The target is the bromodomain of human BAZ1A (UniProt Q9NRL2).

Target sequence: GGVHELSAFEQLVVELVRHDDSWPFLKLVSKIQVPDYYDIIKKPIALNIIREKVNKCEYKLASEFIDDIELMFSNCFEYNPRNTSEAKAGTRLQAFFHIQAQKL

Starting antibody Fv, numbered sequentially along each chain: VH: QVQLQESGPGLVKPSQTLSLTCTVSGYSISSGYYWHWIRQHPGKGLEWIGSIHRSGDTEYNPSLKSLVTISADTSKNQFSLKLSSVTAADTAVYYCARTDYYWGSHRYGMDVWGQGTTVTVSS VL: DIQMTQSPSSVSASVGDRVTITCKASQSISSYVAWYQQKPGKAPEPLIYDASSLESGVPSRFSGSGSGTDFTLTISSLQPEDFATYYCQQFYSTPYTFGQGTKLEIK

In silico complex, binder last:
Amino acid sequence: GGVHELSAFEQLVVELVRHDDSWPFLKLVSKIQVPDYYDIIKKPIALNIIREKVNKCEYKLASEFIDDIELMFSNCFEYNPRNTSEAKAGTRLQAFFHIQAQKL
Amino acid sequence: QVQLQESGPGLVKPSQTLSLTCTVSGYSISSGYYWHWIRQHPGKGLEWIGSIHRSGDTEYNPSLKSLVTISADTSKNQFSLKLSSVTAADTAVYYCARTDYYWGSHRYGMDVWGQGTTVTVSS
Amino acid sequence: DIQMTQSPSSVSASVGDRVTITCKASQSISSYVAWYQQKPGKAPEPLIYDASSLESGVPSRFSGSGSGTDFTLTISSLQPEDFATYYCQQFYSTPYTFGQGTKLEIK
């Protein structure tokens, strides 16, 4: 993507980070303090990593950016039971993301 | 250092509303994840009453759901419990507690507790 | 609701003894268990989170283990300050239920 597309990715990530339900997704889960997470989740990702990839221009297509965001939510739903606050936050943030992603 | 302190009346009459406040110092409640109320009945174990998430979402023990309200006031760095229509069965020590942000609510349990406040429900 | 069943309900032990307390969940809860120590007239104090991770400042004689349904708190060499009531709590789903407690008494 061009400069305008990268700016749109950055703006969307900023909106996700500022959302009240972003708290489970801000940073990677610590392997030291949550050792079984990485036994279950094979492709960990978080908003800080996605933002770093945007800043380093690592996304060539909007679909690659969307794939990382959707992976982030998929990991949440795989690891956390449906009735947990993490999964509920994931559901609400994903709905917000789907609305914002229409602008890409 | 984070400190939590419960406050409210120690004696409440049956059928009234029990109101408690947890004052948080050394930490902003908007930075936390979950703020909990727990009680301990005389001679019995601990019972989770409910929680408020930093988003404002609340979760309540189903056994108390129609009677409980938990709310937060970020400007005062406080969160509160209201329990309506109390009976003698609501006599307990009430605690507030925190679950830390970094790990999400499921992983850390309740890492900081208030000292507890005794509430007696009696005519 | 997920029930947490502790055993034994009480233990009489001497200073220096190894003590094991177990907690069984009514369904699989992964590692979403915390352990607390409560002394009379005091609030519970966190000991263990995530089944096996020690909270800051907790002596190394305390350890936790388990996954799924069966969890264990072990005190490897009991000290005078360890006589207390111990609780497990699950954090898998609401309501976040506690075990009924295990009272550890001096023999």
């Amino acid at each position: 993507g061009g400069v305008h597309e990268l700016s749109a990715f950055e703006q969307l990530v900023v909106e996700l980070v500022r959302h009240d339900d972003s708290w489970p997704f801000l940073k990677l889960v610590s392997k030291i303090q949550v050792p079984d997470y990485y036994d279950i989740i094979k492709k960990p990702i978080a908003l800080n990593i996605i933002r770093e990839k945007v800043n380093k221009c690592e996304y060539k297509l909007a679909s690659e950016f969307i794939d990382d965001i959707e992976l982030m939510f998929s990991n949440c739903f795989e690891y956390n039971p449906r009735n947990t606050s993490e999964a509920k936050a994931g559901t609400r943030l994903q709905a917000f993301f789907h609305i914002q992603a229409q602008k890409l | 250092q984070v400190q939590l302190q419960e406050s409210g009346p120690g004696l409440v009459k049956p059928s009234q509303t029990l109101s408690l406040t947890c004052t948080v110092s050394g930490y902003s409640i908007s930075s936390g994840y979950y703020w909990h109320w727990i009680r301990q009945h005389p001679g019995k174990g601990l019972e989770w009453i409910g929680s408020i998430h930093r988003s404002g979402d609340t979760e309540y023990n189903p056994s108390l759901k129609s009677l409980v309200t938990i709310s937060a006031d970020t400007s005062k760095n406080q969160f509160s419990l209201k329990l309506s229509s109390v009976t003698a069965a609501d006599t307990a020590v009430y605690y507030c507690a925190r679950t830390d942000y970094y790990w999400g609510s499921h992983r850390y349990g309740m890492d900081v507790w208030g000292q507890g406040t005794t509430v007696t429900v009696s005519s | 609701d997920i029930q947490m069943t502790q055993s034994p309900s009480s233990v009489s032990a001497s200073v220096g003894d190894r003590v094991t307390i177990t907690c069984k969940a009514s369904q699989s809860i992964s590692s979403y268990v915390a352990w607390y120590q409560q002394k009379p007239g005091k609030a519970p104090e966190p000991l263990i989170y995530d089944a096996s991770s020690l909270e800051s400042g907790v002596p190394s004689r305390f350890s936790g283990s388990g996954s799924g349904t069966d969890f264990t708190l072990t005190i490897s060499s009991l000290q005078p300050e360890d006589f207390a009531t111990y609780y497990c709590q699950q954090f898998y789903s609401t309501p976040y239920t506690f075990g009924q407690g295990t009272k550890l008494e001096i023999k």

Every structure and binding outcome here is computed, not measured.

## Variant 1

How does heavy H53F with light Y49A rate as a change to binding?

Prediction: Neutral, most likely. Neither the starting design nor this variant, with a nonpolar ring in CDR-H2 and a trimmed framework side chain, can be placed reliably on the target. Neither edit is kept.

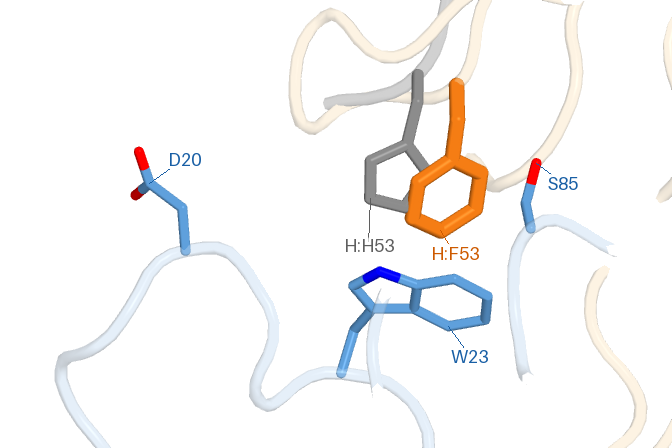
Heavy H53F with target Asp20, Trp23 and Ser85; old side chains are gray, new ones orange and target residues blue. These views use one predicted model apiece and draw its polar contacts as dashes; the discussion ignores those that don't recur across predictions.

## Variant 2

Is heavy E59D with light T94S enhancing, neutral or detrimental for affinity?

Prediction: Strongly enhancing. A defined pose appears, with heavy Asp59 forming a salt bridge to target Lys88. Light Ser94 hydrogen-bonds to that lysine and, through its backbone, to target Asn83. The shorter acid may position its charge better, though the edits are not tested separately. Both carry forward.

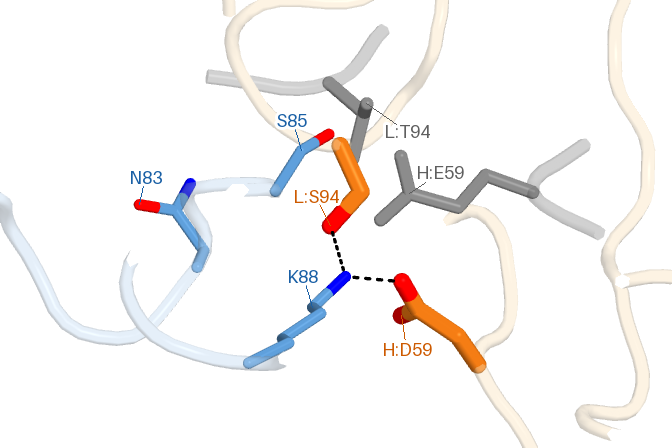
Heavy E59D and light T94S with target Asn83, Ser85 and Lys88.

## Variant 3

Gain, loss or no change from heavy Y101S?

Prediction: A large loss. Heavy Tyr101 rests against target Asp20, and with serine the pose becomes uncertain. The small side chain probably cannot fill the ring's space, so tyrosine stays.

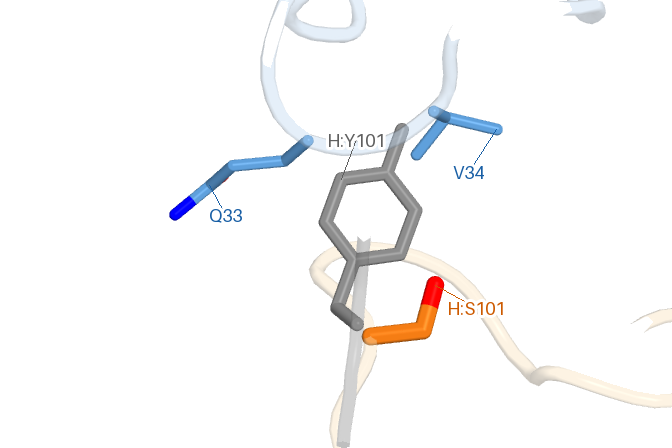
Heavy Y101S with target Gln33 and Val34, the earlier binder overlaid on this variant's pose.

## Variant 4

Does heavy G104S with light S94T impair binding?

Prediction: No, it improves binding. Heavy Ser104 gives up glycine's faint contact with target Leu26. Light Thr94 keeps the backbone bonds to target Asn83. Target Lys88 loses its hydrogen bonds to light residues 94 and 96 but settles against heavy Asp59, which may compensate. This becomes the best design so far.

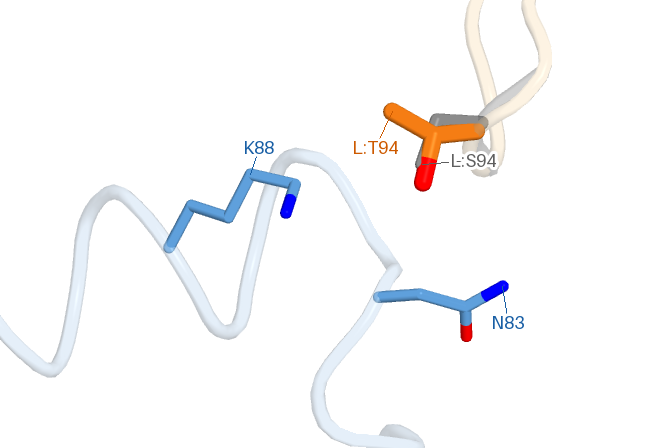
Light S94T with target Asn83 and Lys88.

## Variant 5

How does heavy R54Y rate as a change to binding?

Prediction: Very harmful, most likely. Heavy Arg54 lies against target Asp20 and forms a salt bridge with it. Tyrosine cannot supply that positive charge, which may explain why no dependable pose remains. Arginine stays.

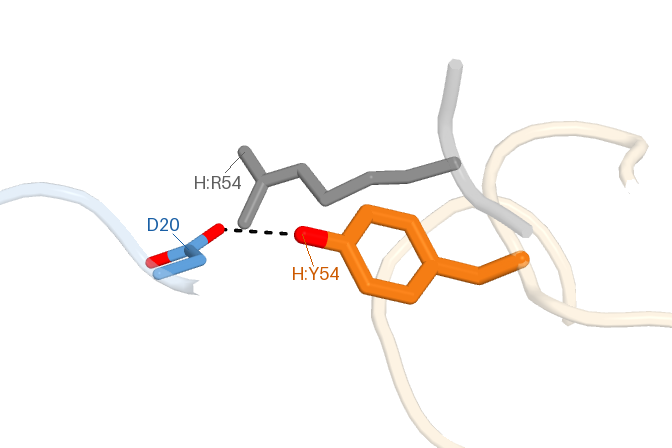
Heavy R54Y with target Asp20.

## Variant 6

Is heavy S104G with light T94Y enhancing, neutral or detrimental?

Prediction: Strongly detrimental. Beforehand, heavy Ser104 has no lasting target contact, while light Thr94 bonds through its backbone to target Asn83. Afterward the complex is too uncertain to show whether added flexibility or added bulk is responsible. Both edits are dropped.

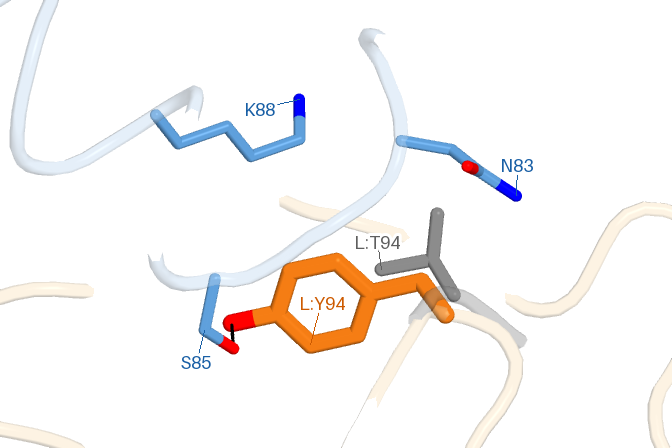
Light T94Y with target Asn83, Ser85 and Lys88.

## Variant 7

Gain, loss or no change from heavy Y34T/W103I?

Prediction: Loss. Heavy Tyr34's hydrogen bond to target Arg92 disappears, as do heavy Trp103's glancing contacts with target Val17, Arg18 and Leu26. The smaller replacements probably lack the reach. Heavy Ser104 and Arg107 engage target Trp23 as heavy His106 lets go, but the variant is set aside.

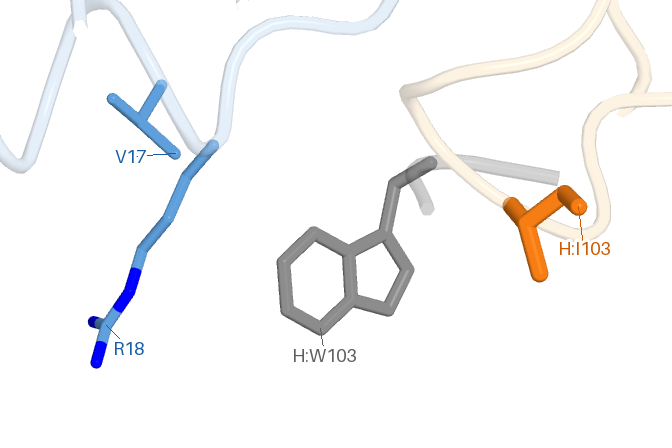
Heavy W103I with target Val17 and Arg18.

## Variant 8

Does heavy W103Y/S104G impair binding?

Prediction: No, it improves binding slightly. Heavy Tyr103 sits against target Val17 and Arg18, which tryptophan only grazes, while heavy residue 104 stays disengaged. Glycine's flexibility may help the ring settle. Both edits enter the best design so far.

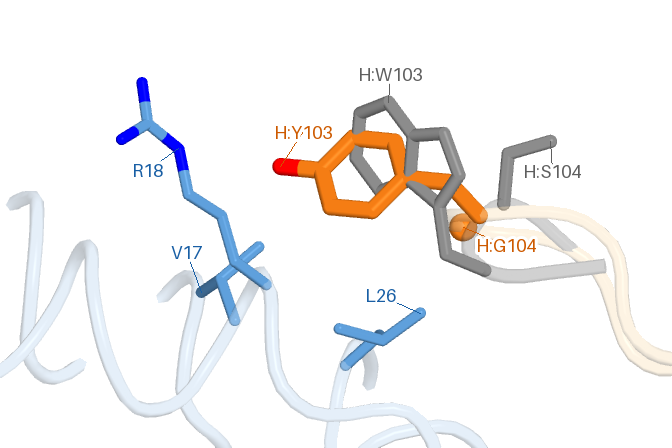
Heavy W103Y/S104G with target Val17, Arg18 and Leu26.

## Variant 9

How does heavy Y33H/H53D/R54Y/H106K rate as a change to binding?

Prediction: Very harmful, most likely. All four original residues touch the target: heavy Tyr33 hydrogen-bonds to its Asp21 and Trp23, His53 bonds to its Arg92, Arg54 pairs with its Asp20, and His106 leans on its Trp23. No reliable pose survives, and the edits are discarded. R54Y alone does similar damage, so the others cannot be judged.

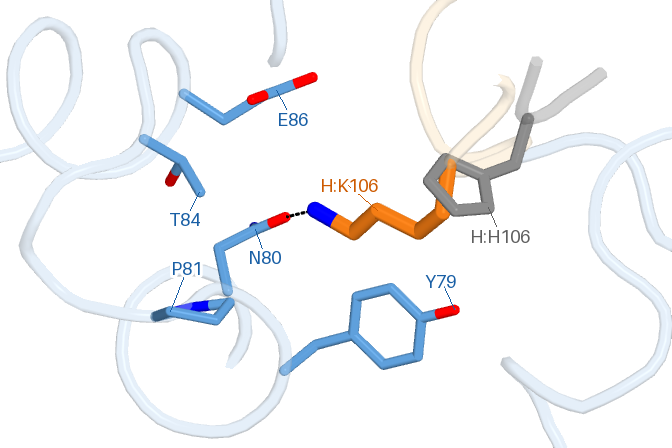
Heavy H106K with target Tyr79, Asn80 and Glu86, the earlier binder overlaid on this variant's pose.

## Variant 10

Is heavy H53Y/Y103W enhancing, neutral or detrimental?

Prediction: Strongly detrimental. The pose becomes uncertain, and neither edit is kept. Heavy Tyr103 covers target Val17 and Arg18, but earlier designs accommodate tryptophan there. Suspicion therefore leans toward heavy position 53, where a larger ring may not reproduce histidine's fit and hydrogen bond with target Arg92.

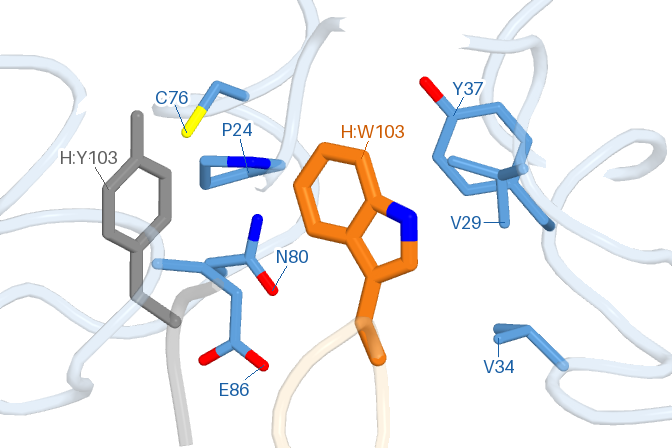
Heavy Y103W with target Pro24, Val34 and Tyr37, the earlier binder overlaid on this variant's pose.

## Variant 11

Gain, loss or no change from heavy Y34Q with light S31H/T94Y?

Prediction: Loss. Light His31 gains a hydrogen bond to target Gln33, and light Tyr94 meets target Lys88 while keeping its backbone bonds. However, target Arg92 trades heavy Tyr34 and His53 for heavy Tyr33 and Asp57 as polar partners, and heavy Tyr103 leaves target Val17. The new contacts apparently do not repay the old, and no edit is retained.

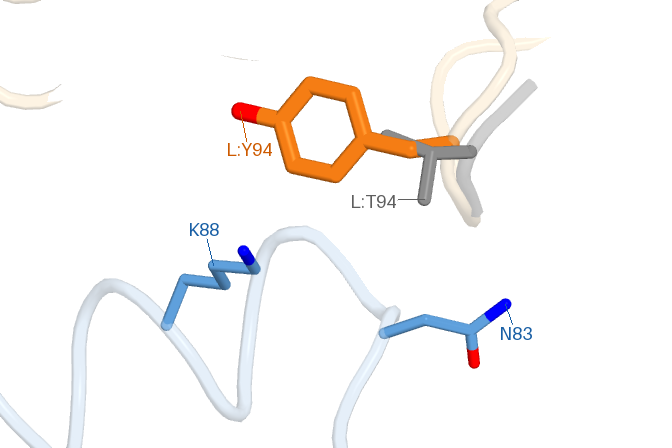
Light T94Y with target Asn83 and Lys88.

## Variant 12

Does heavy Y103W with light Q27E impair binding?

Prediction: Yes, severely. The binder can no longer be placed with confidence, and both edits are dropped. Heavy Tyr103 contacts target Val17 and Arg18, but tryptophan is tolerated there earlier, and light Gln27 has no stable target partner. The contacts do not explain this result.

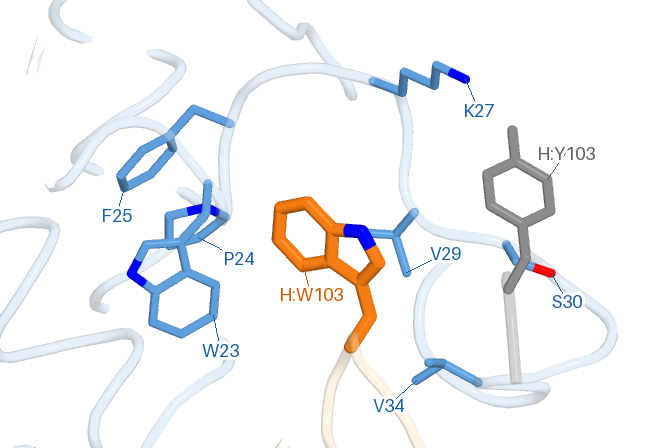
Heavy Y103W with target Trp23, Pro24 and Phe25, the earlier binder overlaid on this variant's pose.

## Variant 13

How does heavy Y103W with light S30R/S31T rate as a change to binding?

Prediction: Very harmful, most likely. Light Arg30 reaches further than serine, lying along target Val34 and pairing with target Glu86, while light Thr31 still only brushes target Gln33. But the binder shifts: heavy Trp103 lacks tyrosine's hold on target Val17 and Arg18, and heavy His53 loses its bond to target Arg92. The best design so far is unchanged.

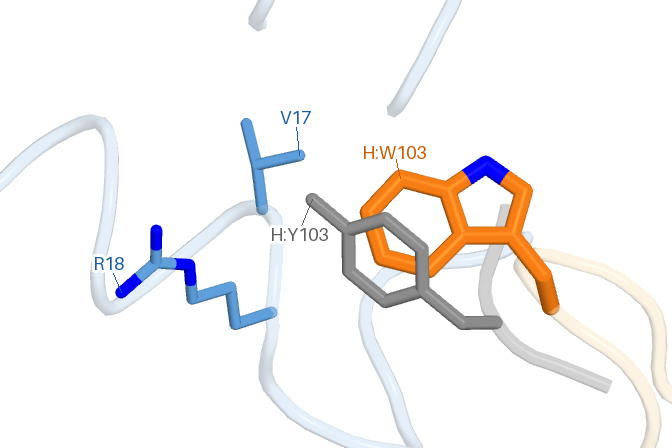
Heavy Y103W with target Val17 and Arg18.

## Variant 14

Is heavy Y103W with light S28Y/S30R/S31T enhancing, neutral or detrimental?

Prediction: Slightly enhancing. Where serine only grazes target Gln33, light Tyr28 bonds to its backbone and rests on target Pro35. Light Arg30 pairs with target Glu86, and light Thr31 is disengaged. Heavy Trp103 covers target Val17, Arg18 and Leu26 and bonds to the Val17 backbone. Only S28Y separates this from variant 13, so its ring probably steadies this combination. All four edits carry forward.

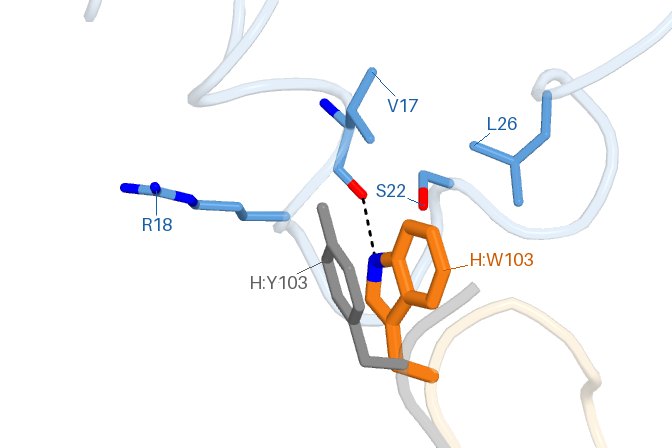
Heavy Y103W with target Val17, Arg18, Ser22 and Leu26.

## Variant 15

Gain, loss or no change from heavy H106F/Y108F?

Prediction: Essentially no change. Both phenylalanines lie against target Trp23 as their predecessors do, suggesting that the rings matter more than their polar groups. Heavy Trp103 loses its bond to target Val17, while light Tyr96 gains one to target Ser85. The edits are not adopted.

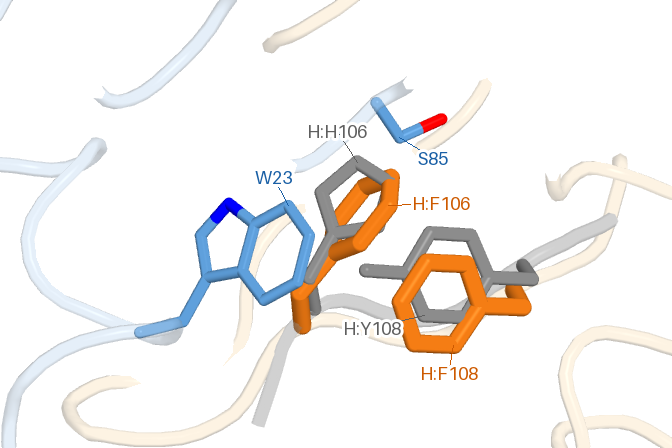
Heavy H106F/Y108F with target Trp23 and Ser85.

## Variant 16

Does heavy H106M impair binding?

Prediction: Yes, binding is impaired. Methionine still touches target Trp23, and the hydrogen-bond exchange of variant 15 recurs, so lost contacts alone do not explain the decline. A flat ring may suit the target's indole better than a flexible chain does. Histidine stays.

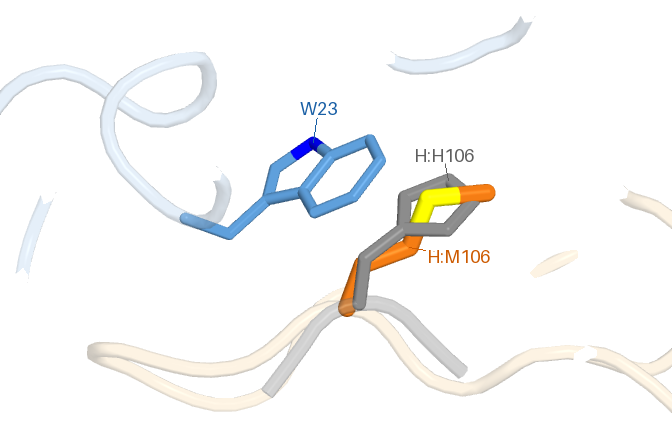
Heavy H106M with target Trp23.

## Variant 17

How does heavy D59Y rate as a change to binding?

Prediction: Very harmful, most likely. Heavy Asp59 nestles against target Lys88 in a salt bridge, and tyrosine leaves no trustworthy pose. Since the starting design, with glutamate, also lacks one, both charge and short length probably matter. Aspartate stays.

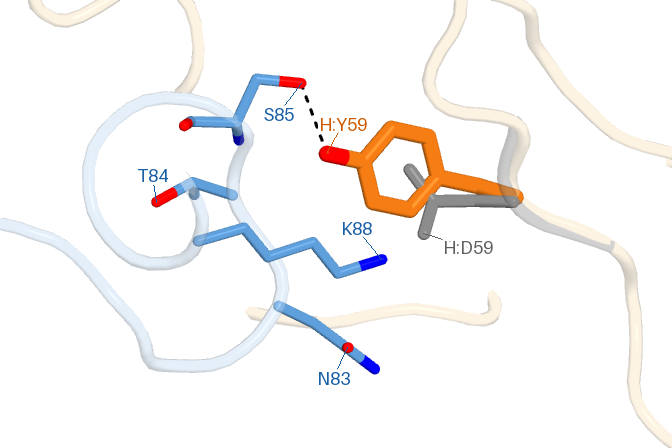
Heavy D59Y with target Asn83, Ser85 and Lys88, the earlier binder overlaid on this variant's pose.

## Variant 18

Is heavy H106F with light Y28S enhancing, neutral or detrimental?

Prediction: About neutral. Heavy Phe106 keeps a ring against target Trp23. Light Ser28 loses tyrosine's contacts with target Gln33 and Pro35, but light Arg30 gains a hydrogen bond to Gln33, perhaps compensating. The value of light Tyr28 thus seems to depend on context. Neither edit is kept.

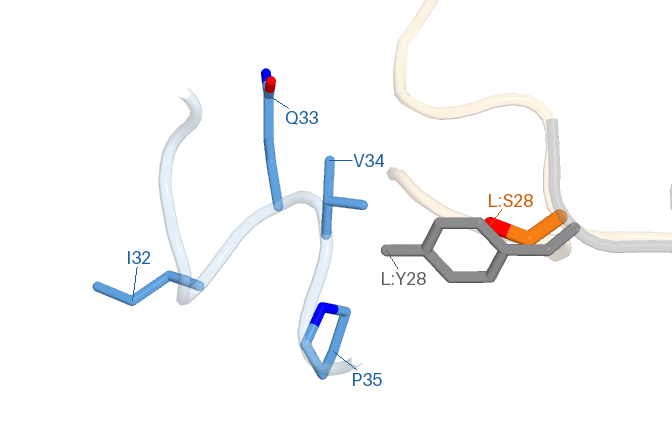
Light Y28S with target Ile32, Gln33, Val34 and Pro35.

## The resulting design

Variant 14 is the best overall, predicted to bind far better than the start, with moderate confidence in its interface. Its net edits are heavy E59D and light S28Y/S30R/S31T.

Final sequence: VH: QVQLQESGPGLVKPSQTLSLTCTVSGYSISSGYYWHWIRQHPGKGLEWIGSIHRSGDTDYNPSLKSLVTISADTSKNQFSLKLSSVTAADTAVYYCARTDYYWGSHRYGMDVWGQGTTVTVSS VL: DIQMTQSPSSVSASVGDRVTITCKASQYIRTYVAWYQQKPGKAPEPLIYDASSLESGVPSRFSGSGSGTDFTLTISSLQPEDFATYYCQQFYSTPYTFGQGTKLEIK

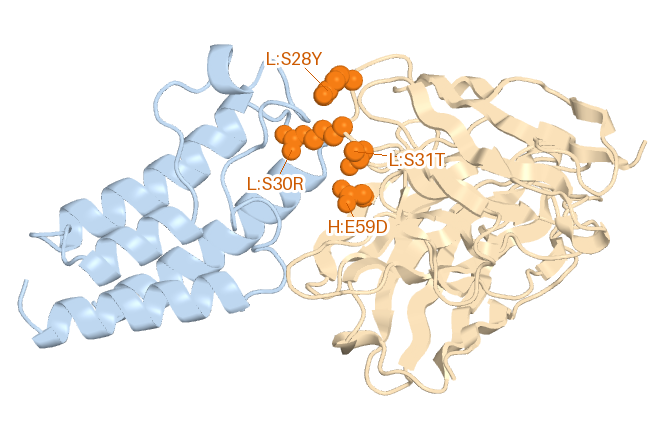
The final complex, with the target pale blue, the binder pale orange and side chains that differ from the start as orange spheres.

## What this target wants

The predictions favor matched charges: a short acid at heavy 59 for target Lys88 and arginine at heavy 54 for target Asp20. Light Arg30 adds a salt bridge to target Glu86, though its separate value is untested. Heavy Tyr34 and His53 hydrogen-bond to target Arg92, heavy Tyr33 bonds to target Asp21 and Trp23, and light residues 91 to 94 hold target Asn83 to Ser85, largely through backbone bonds.

They also favor aromatic side chains: heavy Tyr101 against target Asp20, rings at heavy 106 and 108 against target Trp23, and tyrosine or tryptophan at heavy 103 over target Val17 and Arg18. That tryptophan, like light Tyr28, appears useful only in some combinations.

The predictions argue against swapping the heavy chain's salt-bridging residues for tyrosine, replacing these rings with nonaromatic side chains, or accepting new contacts at the cost of the hydrogen bonds around target Arg92.